The target is a bacterial N-acetyltransferase.

Target sequence: MKNGFTISTDKNKLDVDTIHDYLCNRSYWGKGRTIEVVQKSIDHSLCFGVYDENDHFFGFARVVTDYTVFAYLMDLFILEPYRNRGIGKKLVDHIVNDASFTDIRFWRLDTMDAHGLYRKYGFKEPARPERIMEKRKISN

Starting nanobody, numbered sequentially along the chain: QVQLQESGGGLVQAGGSLRLSCAASGNISRISLMGWYRQAPGKEREFVAAIYKDGGGLYADSVKGRFTISRDNAKNTVYLQMNSLKPEDTAVYYCASITGRYWGQGTQVTVSS

Structure prediction before any mutation:
């Protein structure tokens, strides 16, 4: 089969149950999220779904952004049967080059094990890490 | 809640065939993508095949053309027909939802030369 796929920002096409199941069960970052949390995150993000030639959902990412200064890339995944075909790279390429983001002054993301992927698109460790602060809610 | 139980494993000569079955205790018709993984001793678990609820199948390159996945939503069952088996197909085979929500206990397939 050829590598035909499409990327869509139409939230009505998203397979929210699959997104929820993946984030809770296969991702290292999304364990414990309820379907309600996932849906609310989708509602407040620009979301990208990835579909094969038969409109089967197999990949996802979302961007939290004001469209002018800041963008945060979150929850990017490709379902395992579609990995190692360069699709994740093409999804990142599509997102960072989307015309609605031409004014974005900087991007951020967190990753445990995909640094090589993101470096290809200009992501680097923070130049001034001492200027970055975080506040974490106490769990449970 | 869905529980998955594999069957059909066993010992087979190289070049032979086996058919694995995965019976679900709950309704799998709404699960978008069901499939099979395998794990050989000392190796990481690897993807083998997956099937969408509409019947579209996906295969790892190592099994393409030899294995066929199928799905009977009315019987809550997923099947893996394995033909032209090779010693390197020896592994514990697991039925799973591809999102990782449900996993079976595994069934041993041993292919002797």
């Amino acid at each position: 089969m050829k590598n035909g796929f499409t990327i869509s920002t139409d939230k009505n096409k998203l397979d929210v149950d699959t997104i929820h199941d993946y984030l809770c069960n296969r991702s290292y970052w999304g364990k414990g999220r309820t379907i309600e949390v996932v849906q609310k995150s989708i509602d407040h993000s620009l979301c990208f779904g990835v579909y094969d030639e038969n409109d089967h959902f197999f990949g996802f990412a979302r961007v939290v952004t004001d469209y002018t200064v800041f963008a945060y890339l979150m929850d990017l995944f490709i379902l395992e049967p579609y990995r190692n075909r360069g699709i994740g790279k093409k999804l990142v390429d599509h997102i960072v080059n989307d015309a609605s983001f031409t004014d974005i002054r900087f991007w951020r993301l967190d990753t445990m094990d995909a640094h090589g992927l993101y470096r290809k698109y200009g992501f680097k460790e923070p130049a001034r890490p001492e200027r970055i602060m975080e506040k974490r809610k106490i769990s449970n | 809640q869905v529980q998955l139980q594999e069957s059909g494993g066993g010992l087979v000569q190289a070049g032979g065939s086996l058919r694995l079955s995965c019976a679900a205790s709950g309704n799998i018709s709404r699960i978008s993508l069901m499939g099979w993984y395998r794990q050989a001793p000392g190796k990481e678990r690897e993807f083998v095949a997956a099937i969408y609820k509409d019947g579209g199948g996906l295969y790892a390159d190592s099994v393409k053309g030899r294995f066929t996945i199928s799905r009977d939503n009315a019987k809550n069952t997923v099947y893996l027909q394995m033909n032209s088996l090779k010693p390197e197909d020896t592994a514990v085979y697991y039925c799973a939802s591809i999102t990782g929500r449900y996993w079976g206990q595994g069934t041993q397939v041993t292919v002797s030369s």

All structures and outcomes described here are computed predictions about the binding interface, not measurements.

The first variant makes the replacement I98T in CDR3, where the isoleucine packs against target P81 and its backbone hydrogen-bonds to target R26. The replacement is predicted to be harmful. No reliable binding arrangement emerges, so there are no new contacts to read. Threonine keeps the branched shape but is smaller and carries a hydroxyl, which probably suits the nonpolar proline ring poorly.

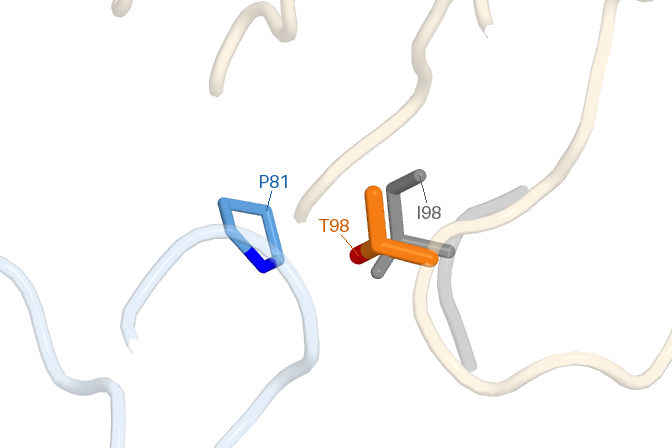
I98T beside target P81, with the old side chain in gray, the new one in orange and target residues in blue. Here and below, any dashes link polar atoms that lie close in one sampled model; the text counts only contacts that most of the models share.

R101K, also in CDR3, replaces an arginine that forms a salt bridge with target D21 and rests against both D21 and N25. Predicted affinity rises, and this variant becomes the incumbent. Lysine keeps the salt bridge and packing with D21 while letting go of N25. The charge pair seems to be what matters, though the contacts do not explain why lysine does better.

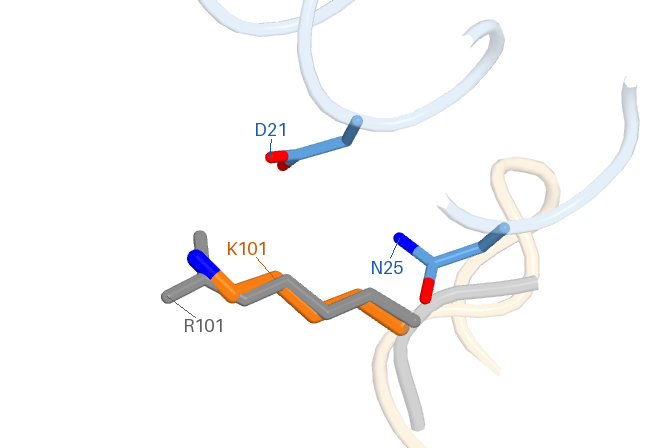
R101K with target D21 and N25.

In CDR2, Y52F alters a tyrosine that packs against target H56 and Y82 and hydrogen-bonds to Y82 and the backbone of target F57. The variant comes out behind in the prediction. Phenylalanine retains the packing but makes neither hydrogen bond, which suggests that this site wants a polar group as well as a ring.

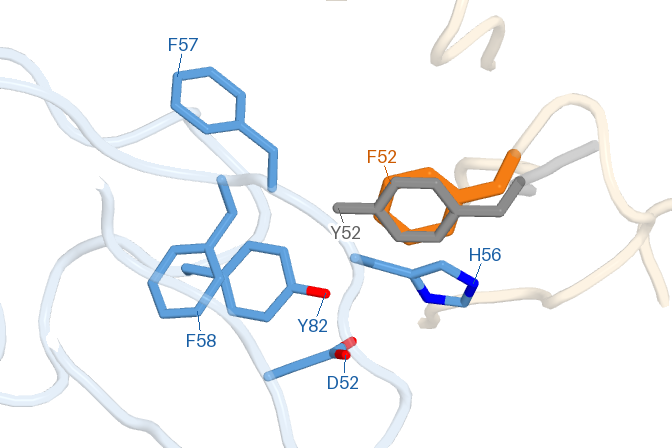
Y52F among target D52, H56, F57, F58 and Y82.

L58K puts a charge on a CDR2 position where leucine lies against target P81 and Y82. It is predicted to be harmless, but with no gain the incumbent stays. Lysine touches the same two residues, presumably using its hydrocarbon stem in place of the leucine.

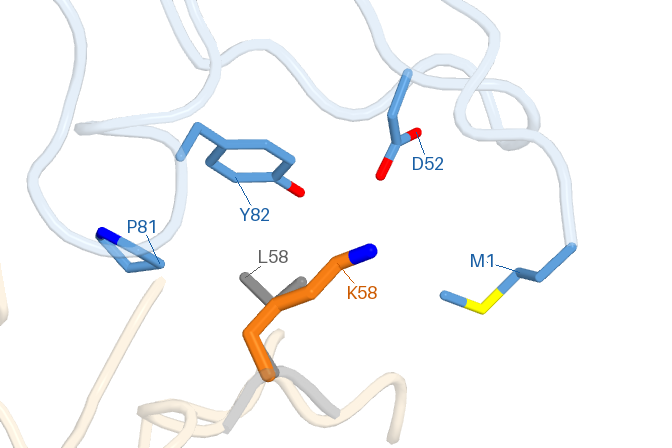
L58K with target M1, D52, P81 and Y82.

The CDR2 aspartate changed in D54L touches target H56 and hydrogen-bonds to it. Predicted affinity falls sharply, and the model cannot place the nanobody with confidence. Leucine has a similar outline but no side-chain hydrogen-bond acceptor, so the loss of the bond to the histidine is a likely cause.

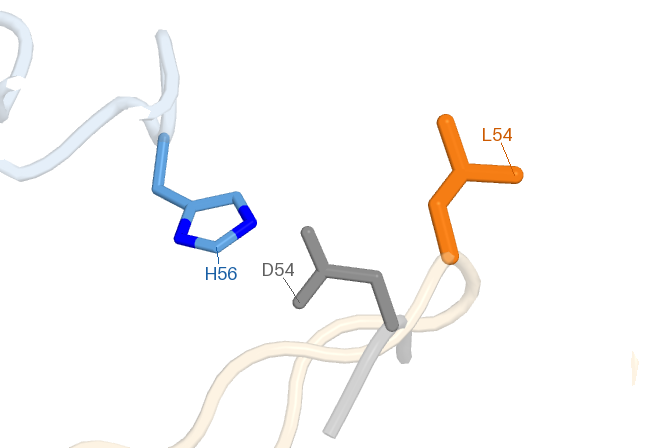
D54L next to target H56.

G100L adds a side chain in CDR3, where the glycine only grazes target N25 and R26. This replacement is predicted to be harmful. The leucine does pack against R26, but the binder's framework Y37 loses its hydrogen bond to that arginine, and binder T99 loses contact with target T18. The added bulk appears to disturb neighbouring interactions worth more than the one it creates.

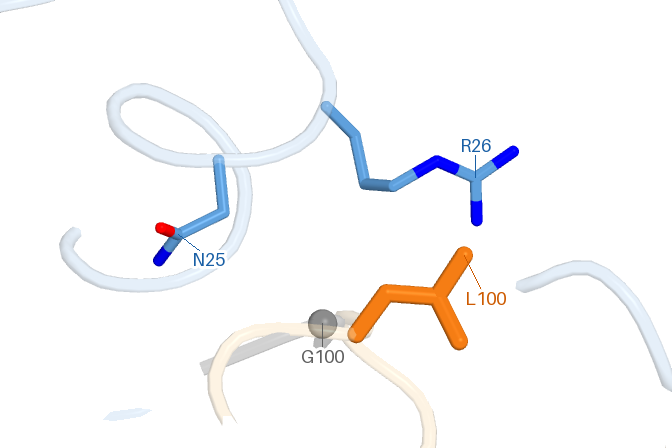
G100L with target N25 and R26.

One position earlier, T99S trims a threonine that sits against the target's helical residues T18, D21 and Y22. The prediction puts the variant behind the incumbent. Serine reaches only D21, so the threonine's methyl group probably supplies much of the fit against the helix.

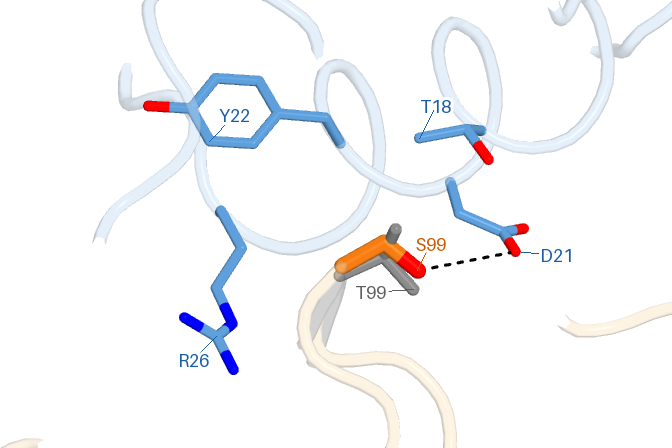
T99S among target T18, D21, Y22 and R26.

G56V gives a side chain to a CDR2 glycine that makes only marginal contact with target H56. The replacement is predicted to be helpful, and it joins K101 in the incumbent. Valine now packs against the histidine. There seems to be room here for a small nonpolar group to add contact without displacing anything.

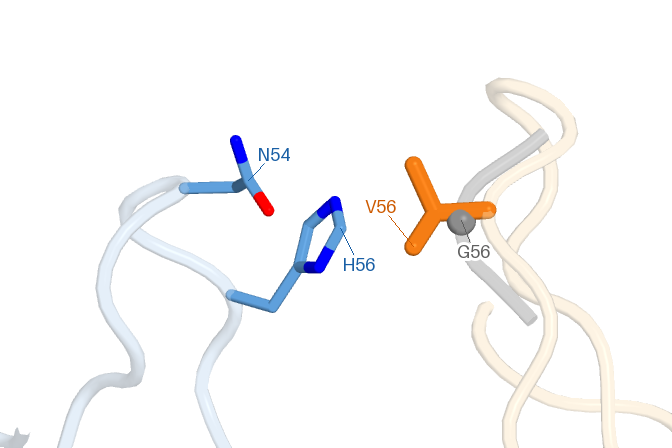
G56V near target N54 and H56.

I98V shortens the CDR3 isoleucine that lies on target P81 and bonds through its backbone to target R26. Predicted affinity is essentially unchanged, and the incumbent keeps I98. Valine preserves both interactions, although binder Y37 loses its hydrogen bond to R26. Since valine is close to threonine in size and shape, the earlier result with I98T more likely reflects polarity than lost bulk.

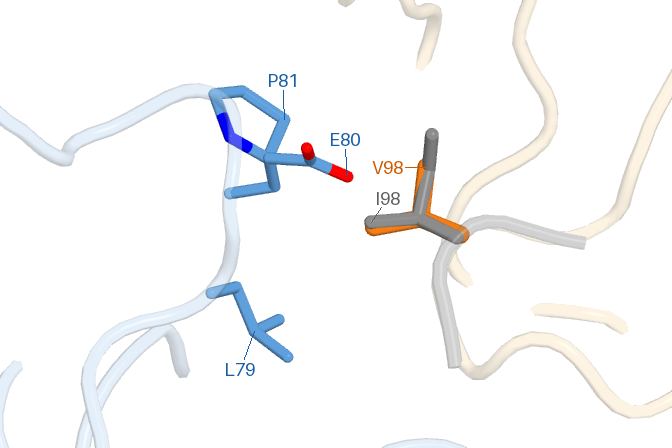
I98V with target L79, E80 and P81.

D54H offers a different polar side chain in place of the CDR2 aspartate that hydrogen-bonds to target H56. The variant comes out far behind in the prediction, with no dependable model of the complex. Taken with D54L, this suggests that hydrogen-bonding ability alone is not enough, and that the target histidine favors the compact, negatively charged carboxylate.

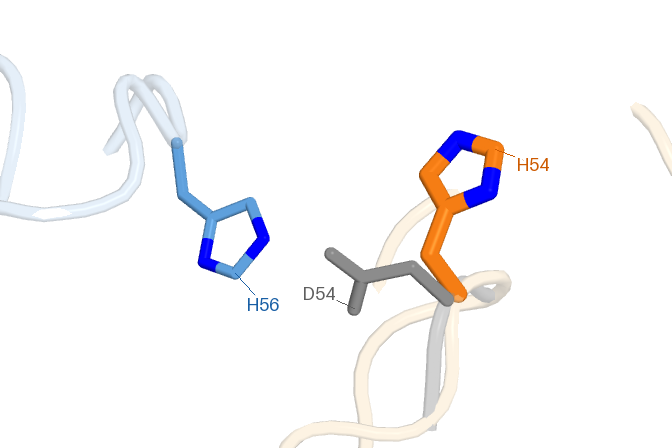
D54H, overlaid on the earlier design's pose, next to target H56.

Y52V swaps a small branched side chain for the CDR2 tyrosine, which packs on target H56 and Y82 and hydrogen-bonds to target F57 and Y82. It is predicted to be very harmful, and the nanobody finds no convincing placement. Valine lacks the ring as well as the hydroxyl. Its larger penalty compared with phenylalanine implies that aromatic packing is valuable in its own right.

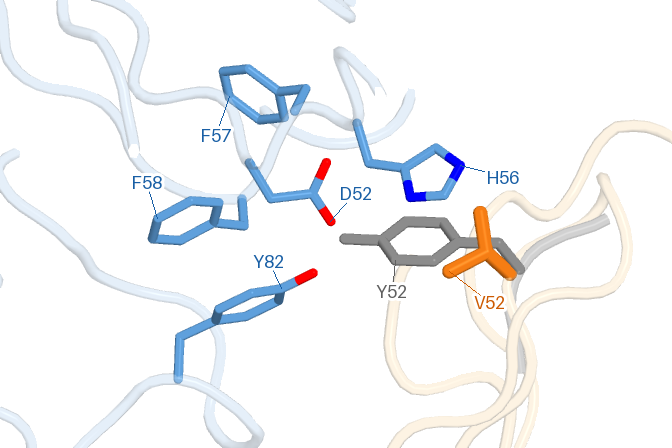
Y52V, overlaid on the earlier design's pose, among target D52, H56, F57, F58 and Y82.

I98L keeps the size and nonpolar character of the CDR3 residue facing target P81 and R26, but moves its branch point outward. Predicted affinity falls. Leucine still packs on P81 and keeps the backbone bond to R26, so the contacts alone do not account for the drop. Branching next to the backbone, which isoleucine and valine share, may fit the proline or support the loop better.

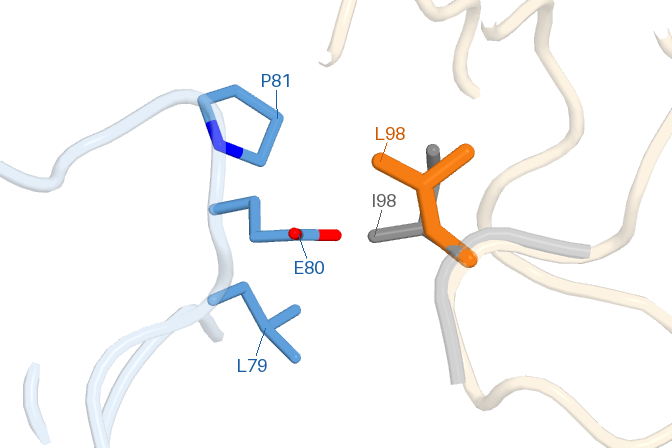
I98L with target L79, E80 and P81.

In CDR1, S32N enlarges a serine that just brushes target D15 and T18. The prediction shows no real difference, and the incumbent is retained. Asparagine makes only a glancing contact with D15, so this position probably lies at the rim of the interface and contributes little with either residue.

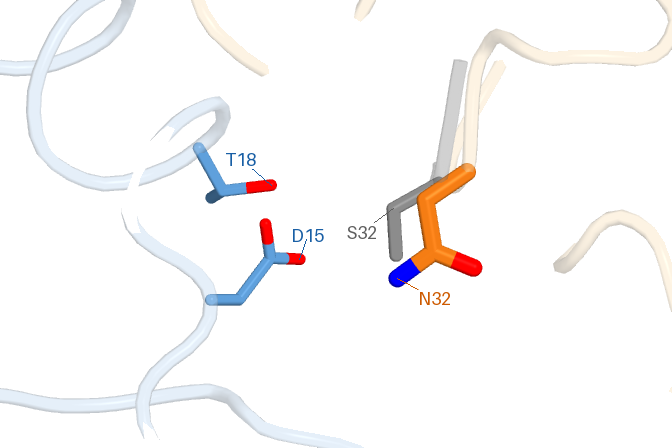
S32N near target D15 and T18.

I98S places a small polar residue where the CDR3 isoleucine packs on target P81 and makes its backbone bond to target R26. Predicted affinity falls steeply. Serine still touches P81, but the backbone bond is gone, and binder Y37 loses its hydrogen bonds to both target R26 and E80. A new salt bridge between binder R30 and target D17 does not compensate. These changes suggest that the nanobody shifts, and that a nonpolar, branched residue at position 98 helps hold the surrounding polar contacts in place.

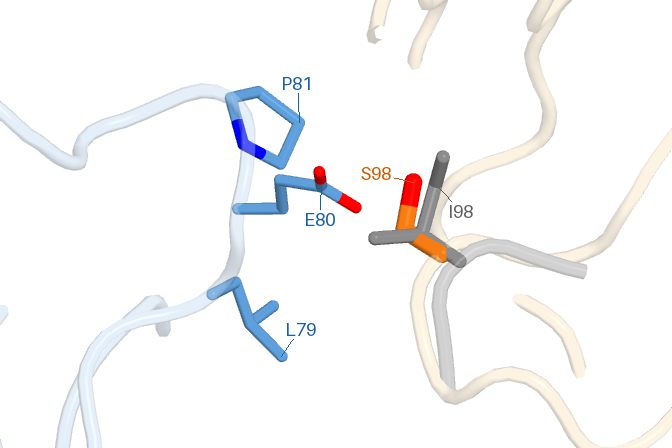
I98S with target L79, E80 and P81.

A50L enlarges a CDR2 alanine that lies at the edge of contact with target P81. The variant finishes well behind in the prediction, and its position on the target is uncertain. With binder F47, L58 and I98 already gathered around the proline, there may be no space for a leucine.

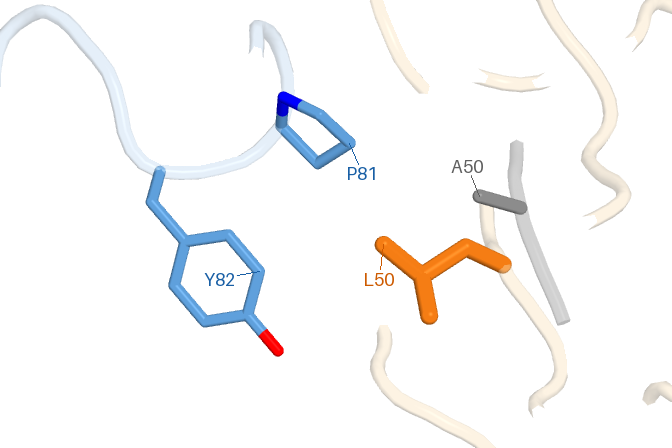
A50L beside target P81 and Y82.

T99N replaces the CDR3 threonine, which in the current incumbent packs against target T18 and D21. It is predicted to be strongly harmful, and no trustworthy complex results. Asparagine, like serine, lacks threonine's methyl branch, and it also brings a longer polar group. The helix surface apparently favors threonine's particular compact shape.

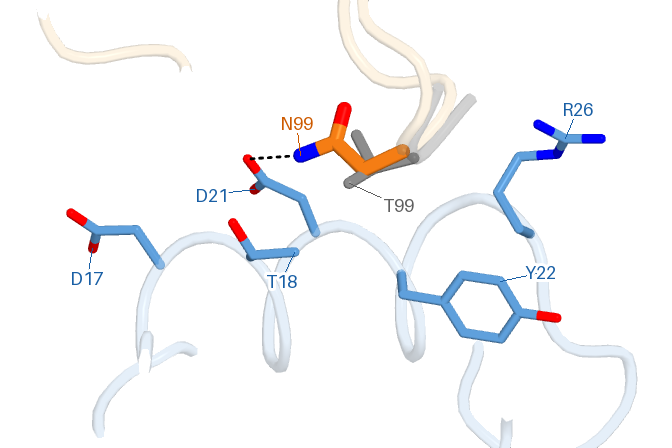
T99N among target D17, T18, D21, Y22 and R26.

L33H changes a CDR1 leucine that makes only faint contact with target L79 and P81. Predicted affinity falls a long way, with no well-defined binding mode. Such slight contacts do not explain so large an effect. A rigid polar ring may be unwelcome beside this nonpolar patch, or the leucine may support the nanobody's own loops.

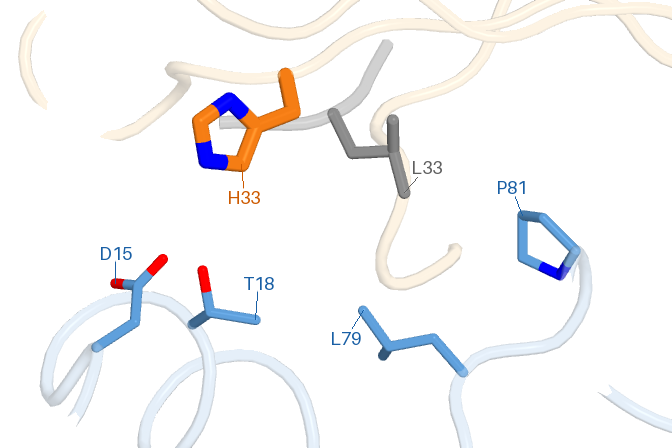
L33H with target D15, T18, L79 and P81.

Y52W brings a larger ring to the CDR2 position where tyrosine packs on target H56 and Y82 and hydrogen-bonds to Y82 and the target F57 backbone. The variant comes out ahead in the prediction and becomes the incumbent. Tryptophan keeps the packing and hydrogen-bonds to H56 and Y82, giving up the bond to F57, while binder A50 now packs against target P81. Like tyrosine, and unlike phenylalanine or valine, it combines an aromatic face with a hydrogen-bond donor, and its broader ring may fill the site better.

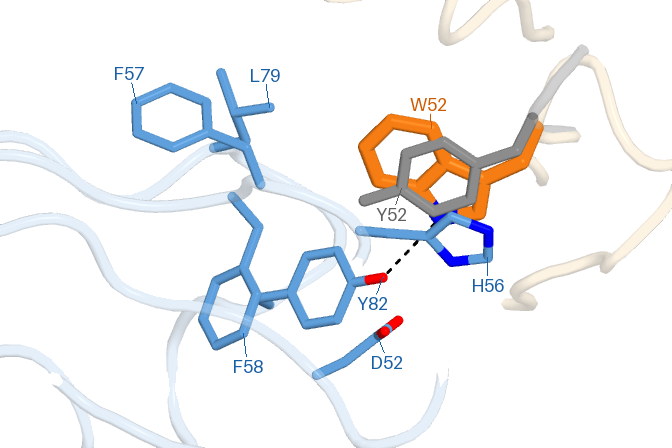
Y52W among target D52, H56, F57, F58, L79 and Y82.

The best design overall carries R101K, G56V and Y52W. It comes out far ahead of the starting nanobody in the prediction, and its interface is modelled with confidence.

Final sequence: QVQLQESGGGLVQAGGSLRLSCAASGNISRISLMGWYRQAPGKEREFVAAIWKDGVGLYADSVKGRFTISRDNAKNTVYLQMNSLKPEDTAVYYCASITGKYWGQGTQVTVSS

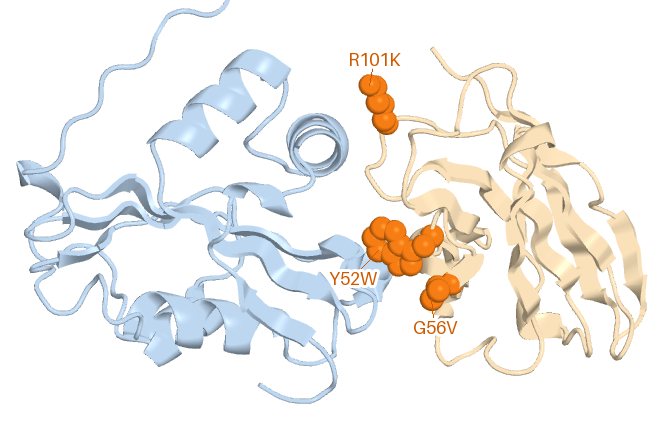
The final complex, with the target in pale blue, the nanobody in pale orange and the side chains that differ from the start as orange spheres.

For this target, the predictions favor a binder that engages three patches. At target H56 and Y82, they favor an aromatic residue able to hydrogen-bond at binder position 52, with tryptophan the best of those tried, along with aspartate at 54 and valine at 56. Around target P81, they favor a nonpolar residue branched next to the backbone at binder position 98, either isoleucine or valine, with a small alanine at 50 and leucine at 33. Binder F47 and Y37 complete this patch, with Y37 hydrogen-bonding to target R26 and E80, though neither framework residue is varied here. Along the target helix bearing T18 and D21, the predictions favor threonine at binder position 99, glycine at 100 and a positive charge at 101, preferably lysine.

Binder positions 32 and 58 tolerate the replacements tried, without predicted benefit. The changes to avoid are polar residues or leucine at 98, loss of the ring or its hydrogen-bond donor at 52, histidine at 33, and departures from D54 or T99. Added bulk is predicted to help at 56 but to hurt at 50 and 100, so a sparse contact does not by itself mean there is room to fill.